Scientist: The target is a bacterial putative pterin-4-alpha-carbinolamine dehydratase.

Target sequence: MPALDPAEAGELALQVPLWTLAEGGKRIRREFTFRNFADALSFVNRVGELAEAEDHHPEIRFGWGHAEIELWTHKIGGLHENDFILAAKIDQL

Starting binder: GKKLSKKEMKELMAEAFKKAMNGDEKYQKAFNQFMDMLMERYGRPPEFYRRWYPDDDDDDDDGDWSMEYAFEGFDSMSEEDMEEFLEMLERLQ

The two are predicted to dock like this:
Amino acid sequence: MPALDPAEAGELALQVPLWTLAEGGKRIRREFTFRNFADALSFVNRVGELAEAEDHHPEIRFGWGHAEIELWTHKIGGLHENDFILAAKIDQL
Amino acid sequence: GKKLSKKEMKELMAEAFKKAMNGDEKYQKAFNQFMDMLMERYGRPPEFYRRWYPDDDDDDDDGDWSMEYAFEGFDSMSEEDMEEFLEMLERLQ
């Protein structure tokens, strides 16, 4: 299964406009901000539960007041439709 | 008295973090208090990572999360701060 080409990825990115293309168009990324560590941890745990339910796992960096979620498909070294699907679901948390 | 090495304290903190990520309220409360204290004290509390690595060749279950926690903050943390966290955990028991 090939990675999306840049035009395909760009078109899907329009459907998740808060997410930024990164790593030369091979990943999508969004940063979230919170009041404190507790809210960031709670969010990260909810993302983790969603990732398990969808069997698709983002990379997450977080700390006091923030979380950064990065999505890509490891098998193909780039973006797949499922990355954008999970991004849209994360936006609804 | 007993003296835990820095390595032993990091291992206990990593185990506590895993419990907080798995939803344990006592461990979440302890981490929340500790991170708030570090933010107040230093202004730059540690950051945490949740990564998935598809090359993990454990038997079978390619769909499972294989999490690697990067605890850069714990590596830079003083032994005194680590001891304080472990004492917070005991008080919340």

All structures and binding effects here are computed, not measured.

The first candidate is N32M/F48M/R50K. Binder Asn32 touches target Ala38, Phe48 touches target Phe37 and Phe62, and the backbones of Phe48 and Arg50 pair with target Phe62 and Ile60. Does it bind more tightly or more loosely than the start?

Colleague: Far more loosely, by prediction, so the start stays. No reliable bound structure emerges. Disturbing both residues that pair with the target's strand may be responsible.

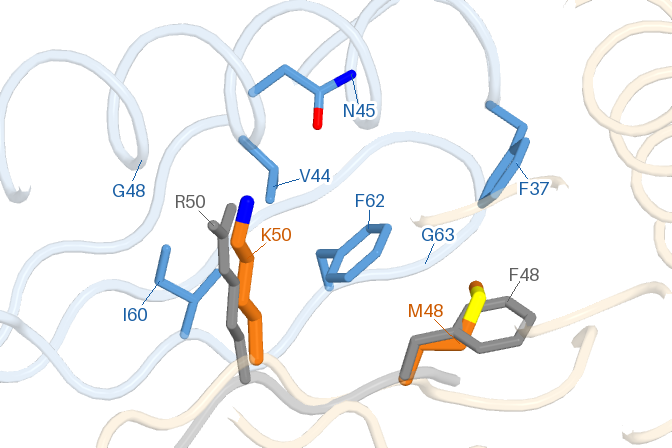
R50K and F48M near target Phe37, Ile60 and Phe62, with old side chains gray, new ones orange and target residues blue. The close-ups each come from a single predicted structure, whose polar contacts are dashed; only those that persist from model to model count as bonds in the text.

Scientist: Is the interaction reinforced by N32A/Y49H/E84L? Binder Asn32 meets target Ala38, Tyr49 meets target Arg61, and Glu84 has no lasting contact.

Colleague: It is predicted to stay about the same, so we keep the start. Ala32 and His49 retain those partners, though binder Glu47 loses its salt bridge to target Arg61.

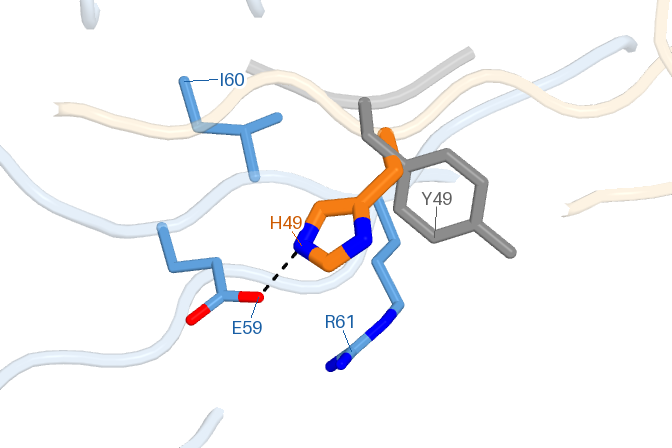
Y49H beside target Glu59 and Arg61.

Scientist: Does M21T/M35I/M39Y/W65K leave affinity intact? The binder's methionines touch target Leu41, Phe37 and Trp64 respectively, and its Trp65 hydrogen-bonds to target Glu52 and His57.

Colleague: No, predicted affinity drops sharply, and we discard it. Its placement is uncertain, perhaps because so much nonpolar packing is altered at once.

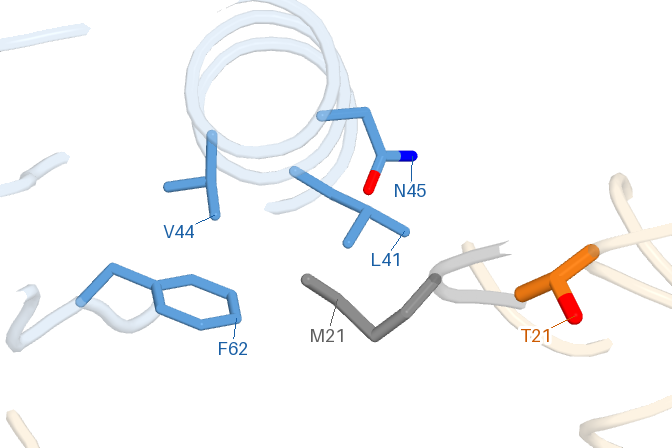
M21T, overlaid on the earlier pose, near target Leu41 and Val44.

Scientist: Is M35I/D36Y/R50N/P54T tighter or looser? Binder Met35 touches target Phe37, Asp36 hydrogen-bonds to target Trp64, Arg50 pairs with target Ile60, and Pro54 has no regular partner.

Colleague: Much looser in the model, so the start remains. Again there is no dependable pose. Isoleucine suits helices less than methionine, and asparagine suits strands poorly; either could contribute.

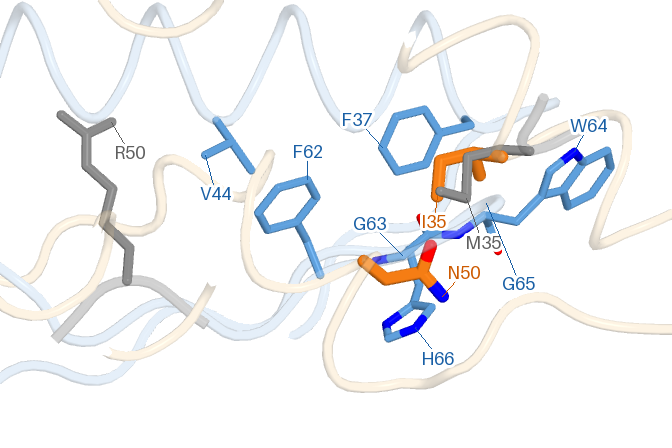
R50N and M35I, overlaid on the earlier pose, near target Phe37 and Phe62.

Scientist: Would Y49H/R50V/G73E strengthen the interaction? Binder Tyr49 lies against target Arg61, Arg50 against target Ile60, and Gly73 makes no steady contact.

Colleague: Yes, it is predicted to, and this becomes the best design so far. His49 adds a hydrogen bond to target Glu59. Val50 keeps the backbone pairing and reaches target Phe62. Valine favors strands and suits a nonpolar neighbor, which may help, though no change is isolated.

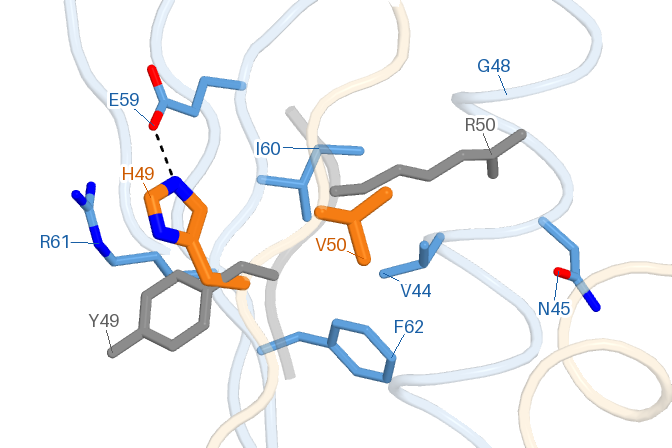
R50V and Y49H beside target Glu59, Ile60, Arg61 and Phe62.

Scientist: Does affinity hold with K3N/E15K/F31L/N32A? Binder Phe31 grazes target Phe37, Asn32 touches target Ala38, and the other two lack stable contacts.

Colleague: Predicted affinity actually rises, and all four carry forward. Leu31 settles against target Phe37, while Ala32 stays on Ala38. Both favor helices and may fit this nonpolar patch more snugly.

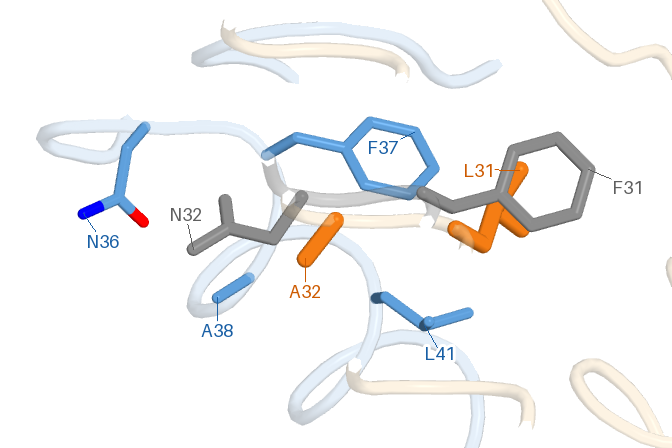
N32A and F31L near target Phe37 and Ala38.

Scientist: Does P45G/R91A tighten or loosen binding? Binder Pro45 rests on target Trp64; Arg91 has no steady partner.

Colleague: It tightens predicted binding, giving a new best design so far. Yet Gly45 gives up that contact, Ala91 adds none, and packing on target Phe62 and His66 thins. The contacts don't explain the gain.

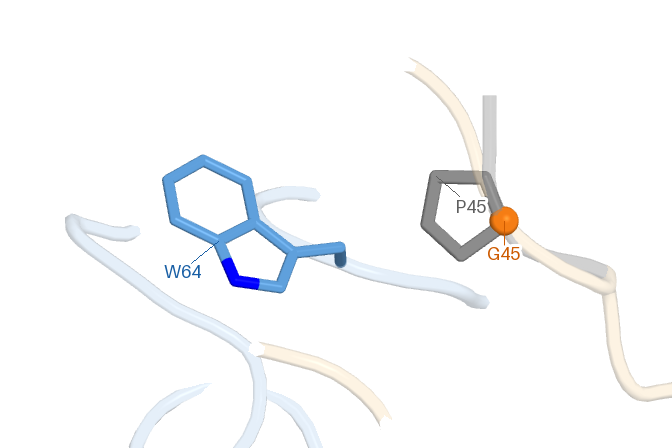
P45G near target Trp64.

Scientist: Is the interaction reinforced by D64P/F85M? Neither binder residue consistently touches the target.

Colleague: No, it is predicted to weaken, so we drop the pair. The replacements make no lasting contacts either, leaving the cause unclear.

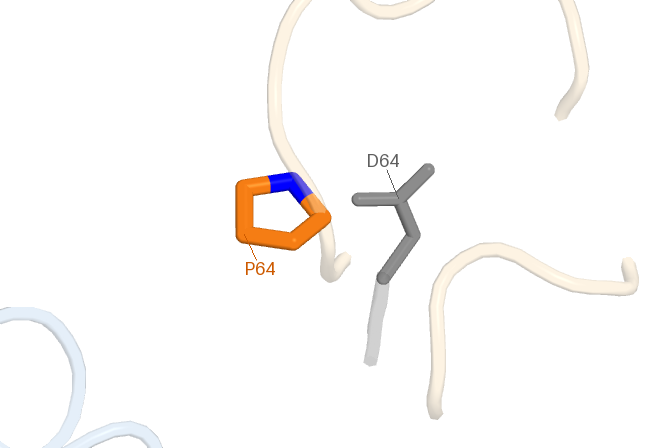
D64P, with no target residue close enough to draw.

Scientist: Does M35F/E47L preserve affinity? Binder Met35 meets target Phe37, and Glu47 hydrogen-bonds to target His66.

Colleague: No, computed affinity falls, and neither is kept. Phe35 still touches target Phe37, but binder Leu31 no longer does, suggesting crowding. Leu47 lies against target Arg61 and Phe62 but cannot supply the hydrogen bond.

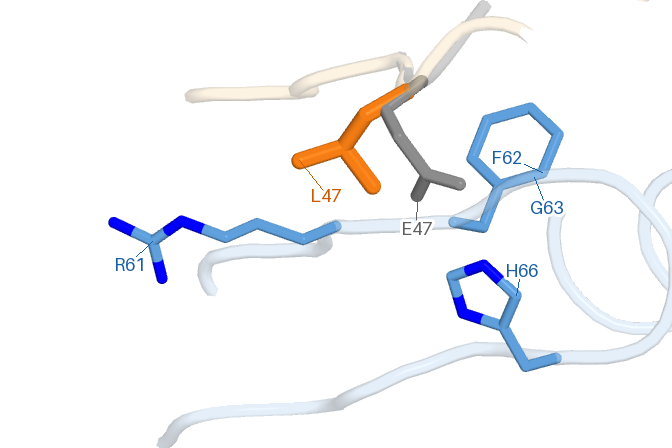
E47L near target Arg61, Phe62 and His66.

Scientist: Is D36R/D60L/G63L tighter or looser? Binder Asp36 hydrogen-bonds to target Trp64, Gly63 brushes target Asp55, and Asp60 has no regular contact.

Colleague: Neither; predicted binding is similar, so the best design so far stands. Arg36 lies against target Trp64, and the leucines find no partner. That hydrogen bond seems replaceable here.

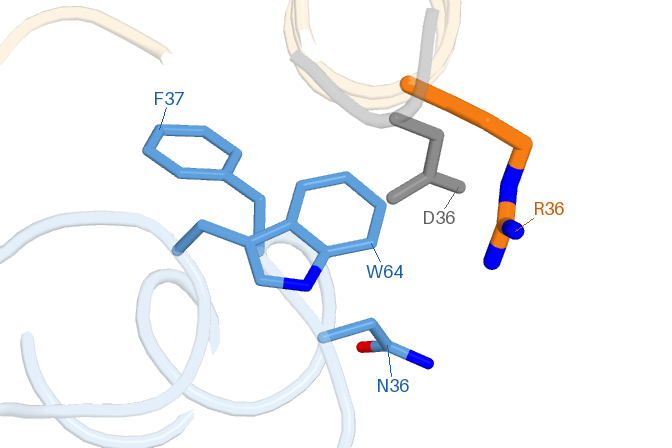
D36R beside target Trp64.

Scientist: Would D36K/F48Y/H49L/W65Y reinforce binding? Binder Asp36 bonds to target Trp64, Phe48 touches target Phe37 and Phe62, His49 touches target Glu59 and Arg61, and Trp65 now touches target His57 and His74.

Colleague: No, the prediction is weaker, and we pass. The first three keep their neighbors, although Lys36 makes no hydrogen bond. Tyr65 loses contact, perhaps because its smaller ring covers less surface, and Tyr48 brings a hydroxyl into a nonpolar patch.

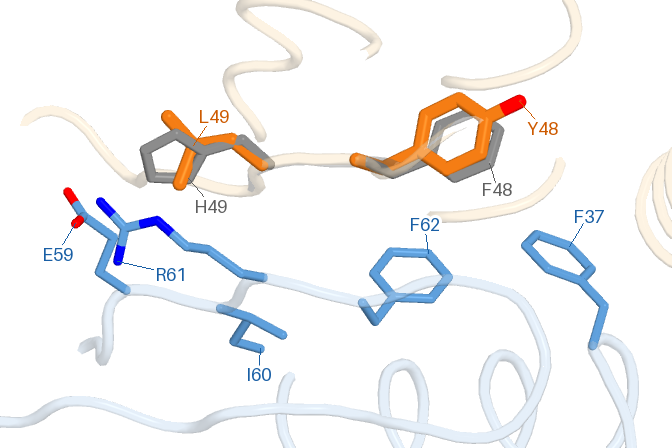
F48Y and H49L beside target Phe37, Glu59, Arg61 and Phe62.

Scientist: Is affinity intact with D36L/E47Y/H49Y? Binder Asp36 and Glu47 hydrogen-bond to target Trp64 and His66, while His49 touches target Glu59 and Arg61.

Colleague: No, modelled affinity declines, so it is set aside. Leu36 and Tyr47 trade their hydrogen bonds for packing, and Tyr49 bonds to target Arg61 but leaves Glu59. Both candidates replacing Glu47 fare worse, suggesting its bond matters.

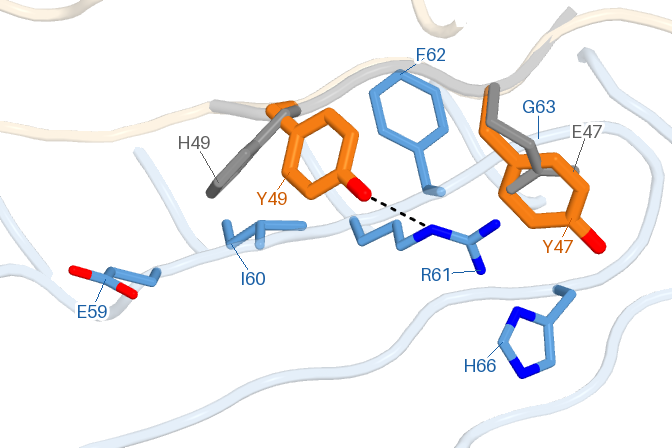
E47Y and H49Y near target Glu59, Arg61 and His66.

Scientist: Does Q28L/A32G/M35Y bind more tightly or more loosely? These binder positions touch target Leu41, Ala38 and Phe37 respectively.

Colleague: More loosely, by prediction, so nothing carries over. Leu28 adds target Ser42, but Gly32 hardly reaches Ala38. Tyr35 stays on target Phe37 while binder Leu31 loses it, just as with Phe35. A ring may crowd this spot, and glycine may destabilize the helix.

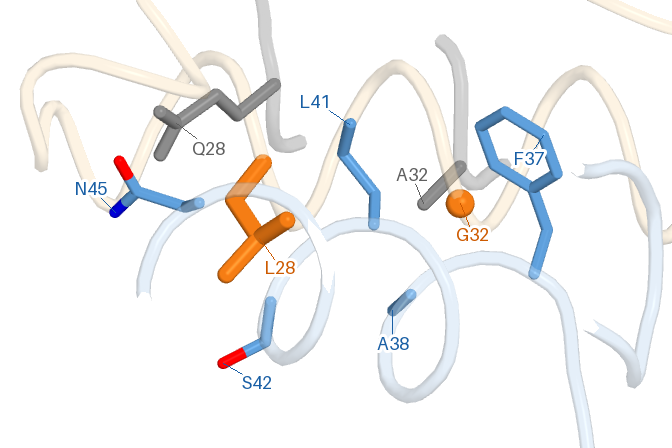
Q28L and A32G near target Ala38, Leu41 and Ser42.

Scientist: Is the interaction strengthened by Q28M/V50T? Binder Gln28 touches target Leu41, and Val50 pairs with target Ile60.

Colleague: It is expected to stay much the same, and we keep the best design so far. Met28 still meets target Leu41. Thr50 keeps the pairing and adds a hydrogen bond to target Ile60's backbone. Threonine's branched shape resembles valine's, which may explain the tolerance.

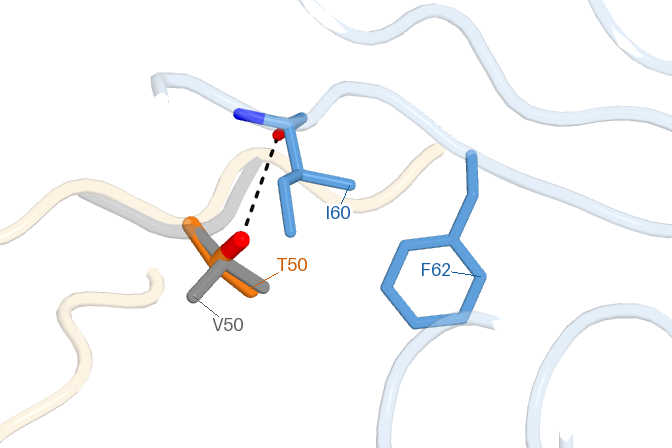
V50T beside target Ile60 and Phe62.

Scientist: Does affinity survive A32L/F48M/D62Y/G63W? Binder Ala32 meets target Ala38, Phe48 meets target Phe37 and Phe62, Gly63 skims target Asp55, and Asp62 has no steady partner.

Colleague: Predicted affinity drops, so we leave it. The binder shifts: Leu32 reaches target Phe37, Tyr62 reaches target Glu52 and His57, and Trp63 reaches target Gly48 and Ile60. Met48, however, loses target Phe37. The added bulk may displace existing packing.

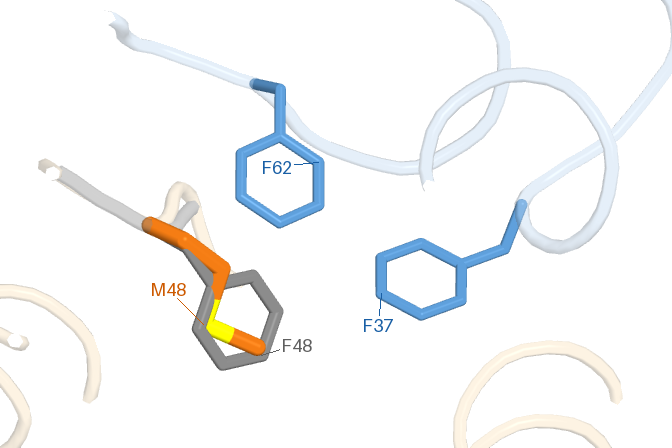
F48M beside target Phe37 and Phe62.

Scientist: Is F17L/D64P/L89I tighter or looser? Binder Phe17 touches target Phe62; the others have no persistent contact.

Colleague: Tighter in the prediction, making it the best design so far. Leu17 keeps target Phe62, and Pro64 now meets target Glu52. Proline may steady the loop, but D64P also appeared in a weaker candidate, so it cannot take the credit alone.

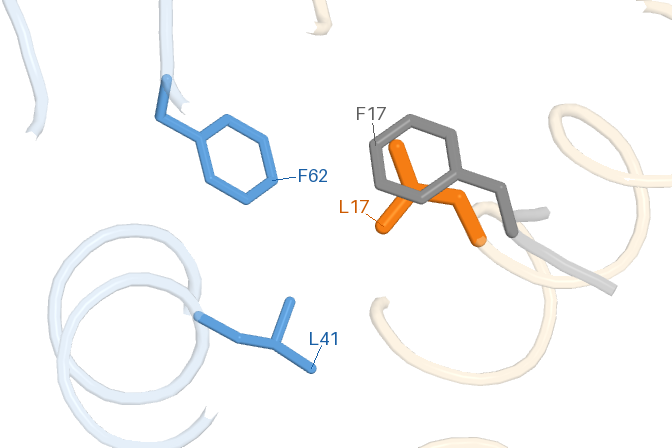
F17L near target Leu41 and Phe62.

Scientist: Would L17Q/M21E/L31F/M35L reinforce the interaction? Binder Leu17 touches target Phe62, Met21 now touches target Val44, and Leu31 and Met35 share target Phe37.

Colleague: No, predicted binding weakens greatly, and we reject it. Phe31 and Leu35 retain target Phe37, but Gln17 and Glu21 lose their partners. Polar side chains probably suit this greasy surface poorly.

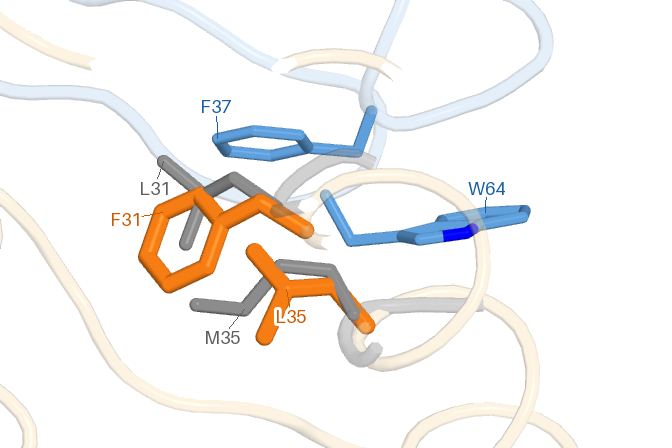
M35L and L31F near target Phe37 and Trp64.

Scientist: Which design is best overall?

Colleague: The one completed by F17L/D64P/L89I, with a confidently modelled interface and far better predicted binding than the start.

Final binder: GKNLSKKEMKELMAKALKKAMNGDEKYQKALAQFMDMLMERYGRGPEFHVRWYPDDDDDDDDGPWSMEYAFEEFDSMSEEDMEEFLEMIEALQ

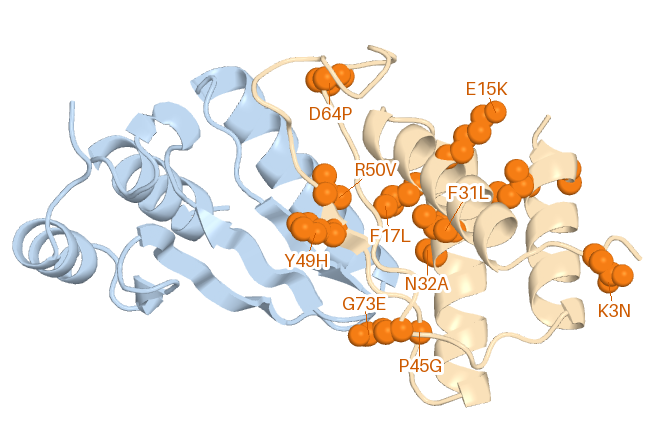
The final complex, with the target pale blue, the binder pale orange and side chains differing from the start as orange spheres.

Scientist: What does this target want from a binder?

Colleague: The predictions favor a strand paired with target Ile60 and Phe62, with phenylalanine at binder position 48, histidine at 49, and valine or threonine at 50. They favor nonpolar helix residues around target Phe37, Ala38, Val44 and Phe62: the binder's Leu17, Met21, Leu31, Ala32 and Met35. At the edges, they favor keeping binder Glu47 bonded to target His66, Met39 against target Trp64, and Trp52 and Trp65 near target Gly48. Binder positions 28 and 36 seem more tolerant.

They disfavor polar residues at binder positions 17 and 21, rings at 35, and trading Glu47's hydrogen bond for bulk. Since changes came in groups, each preference remains an inference.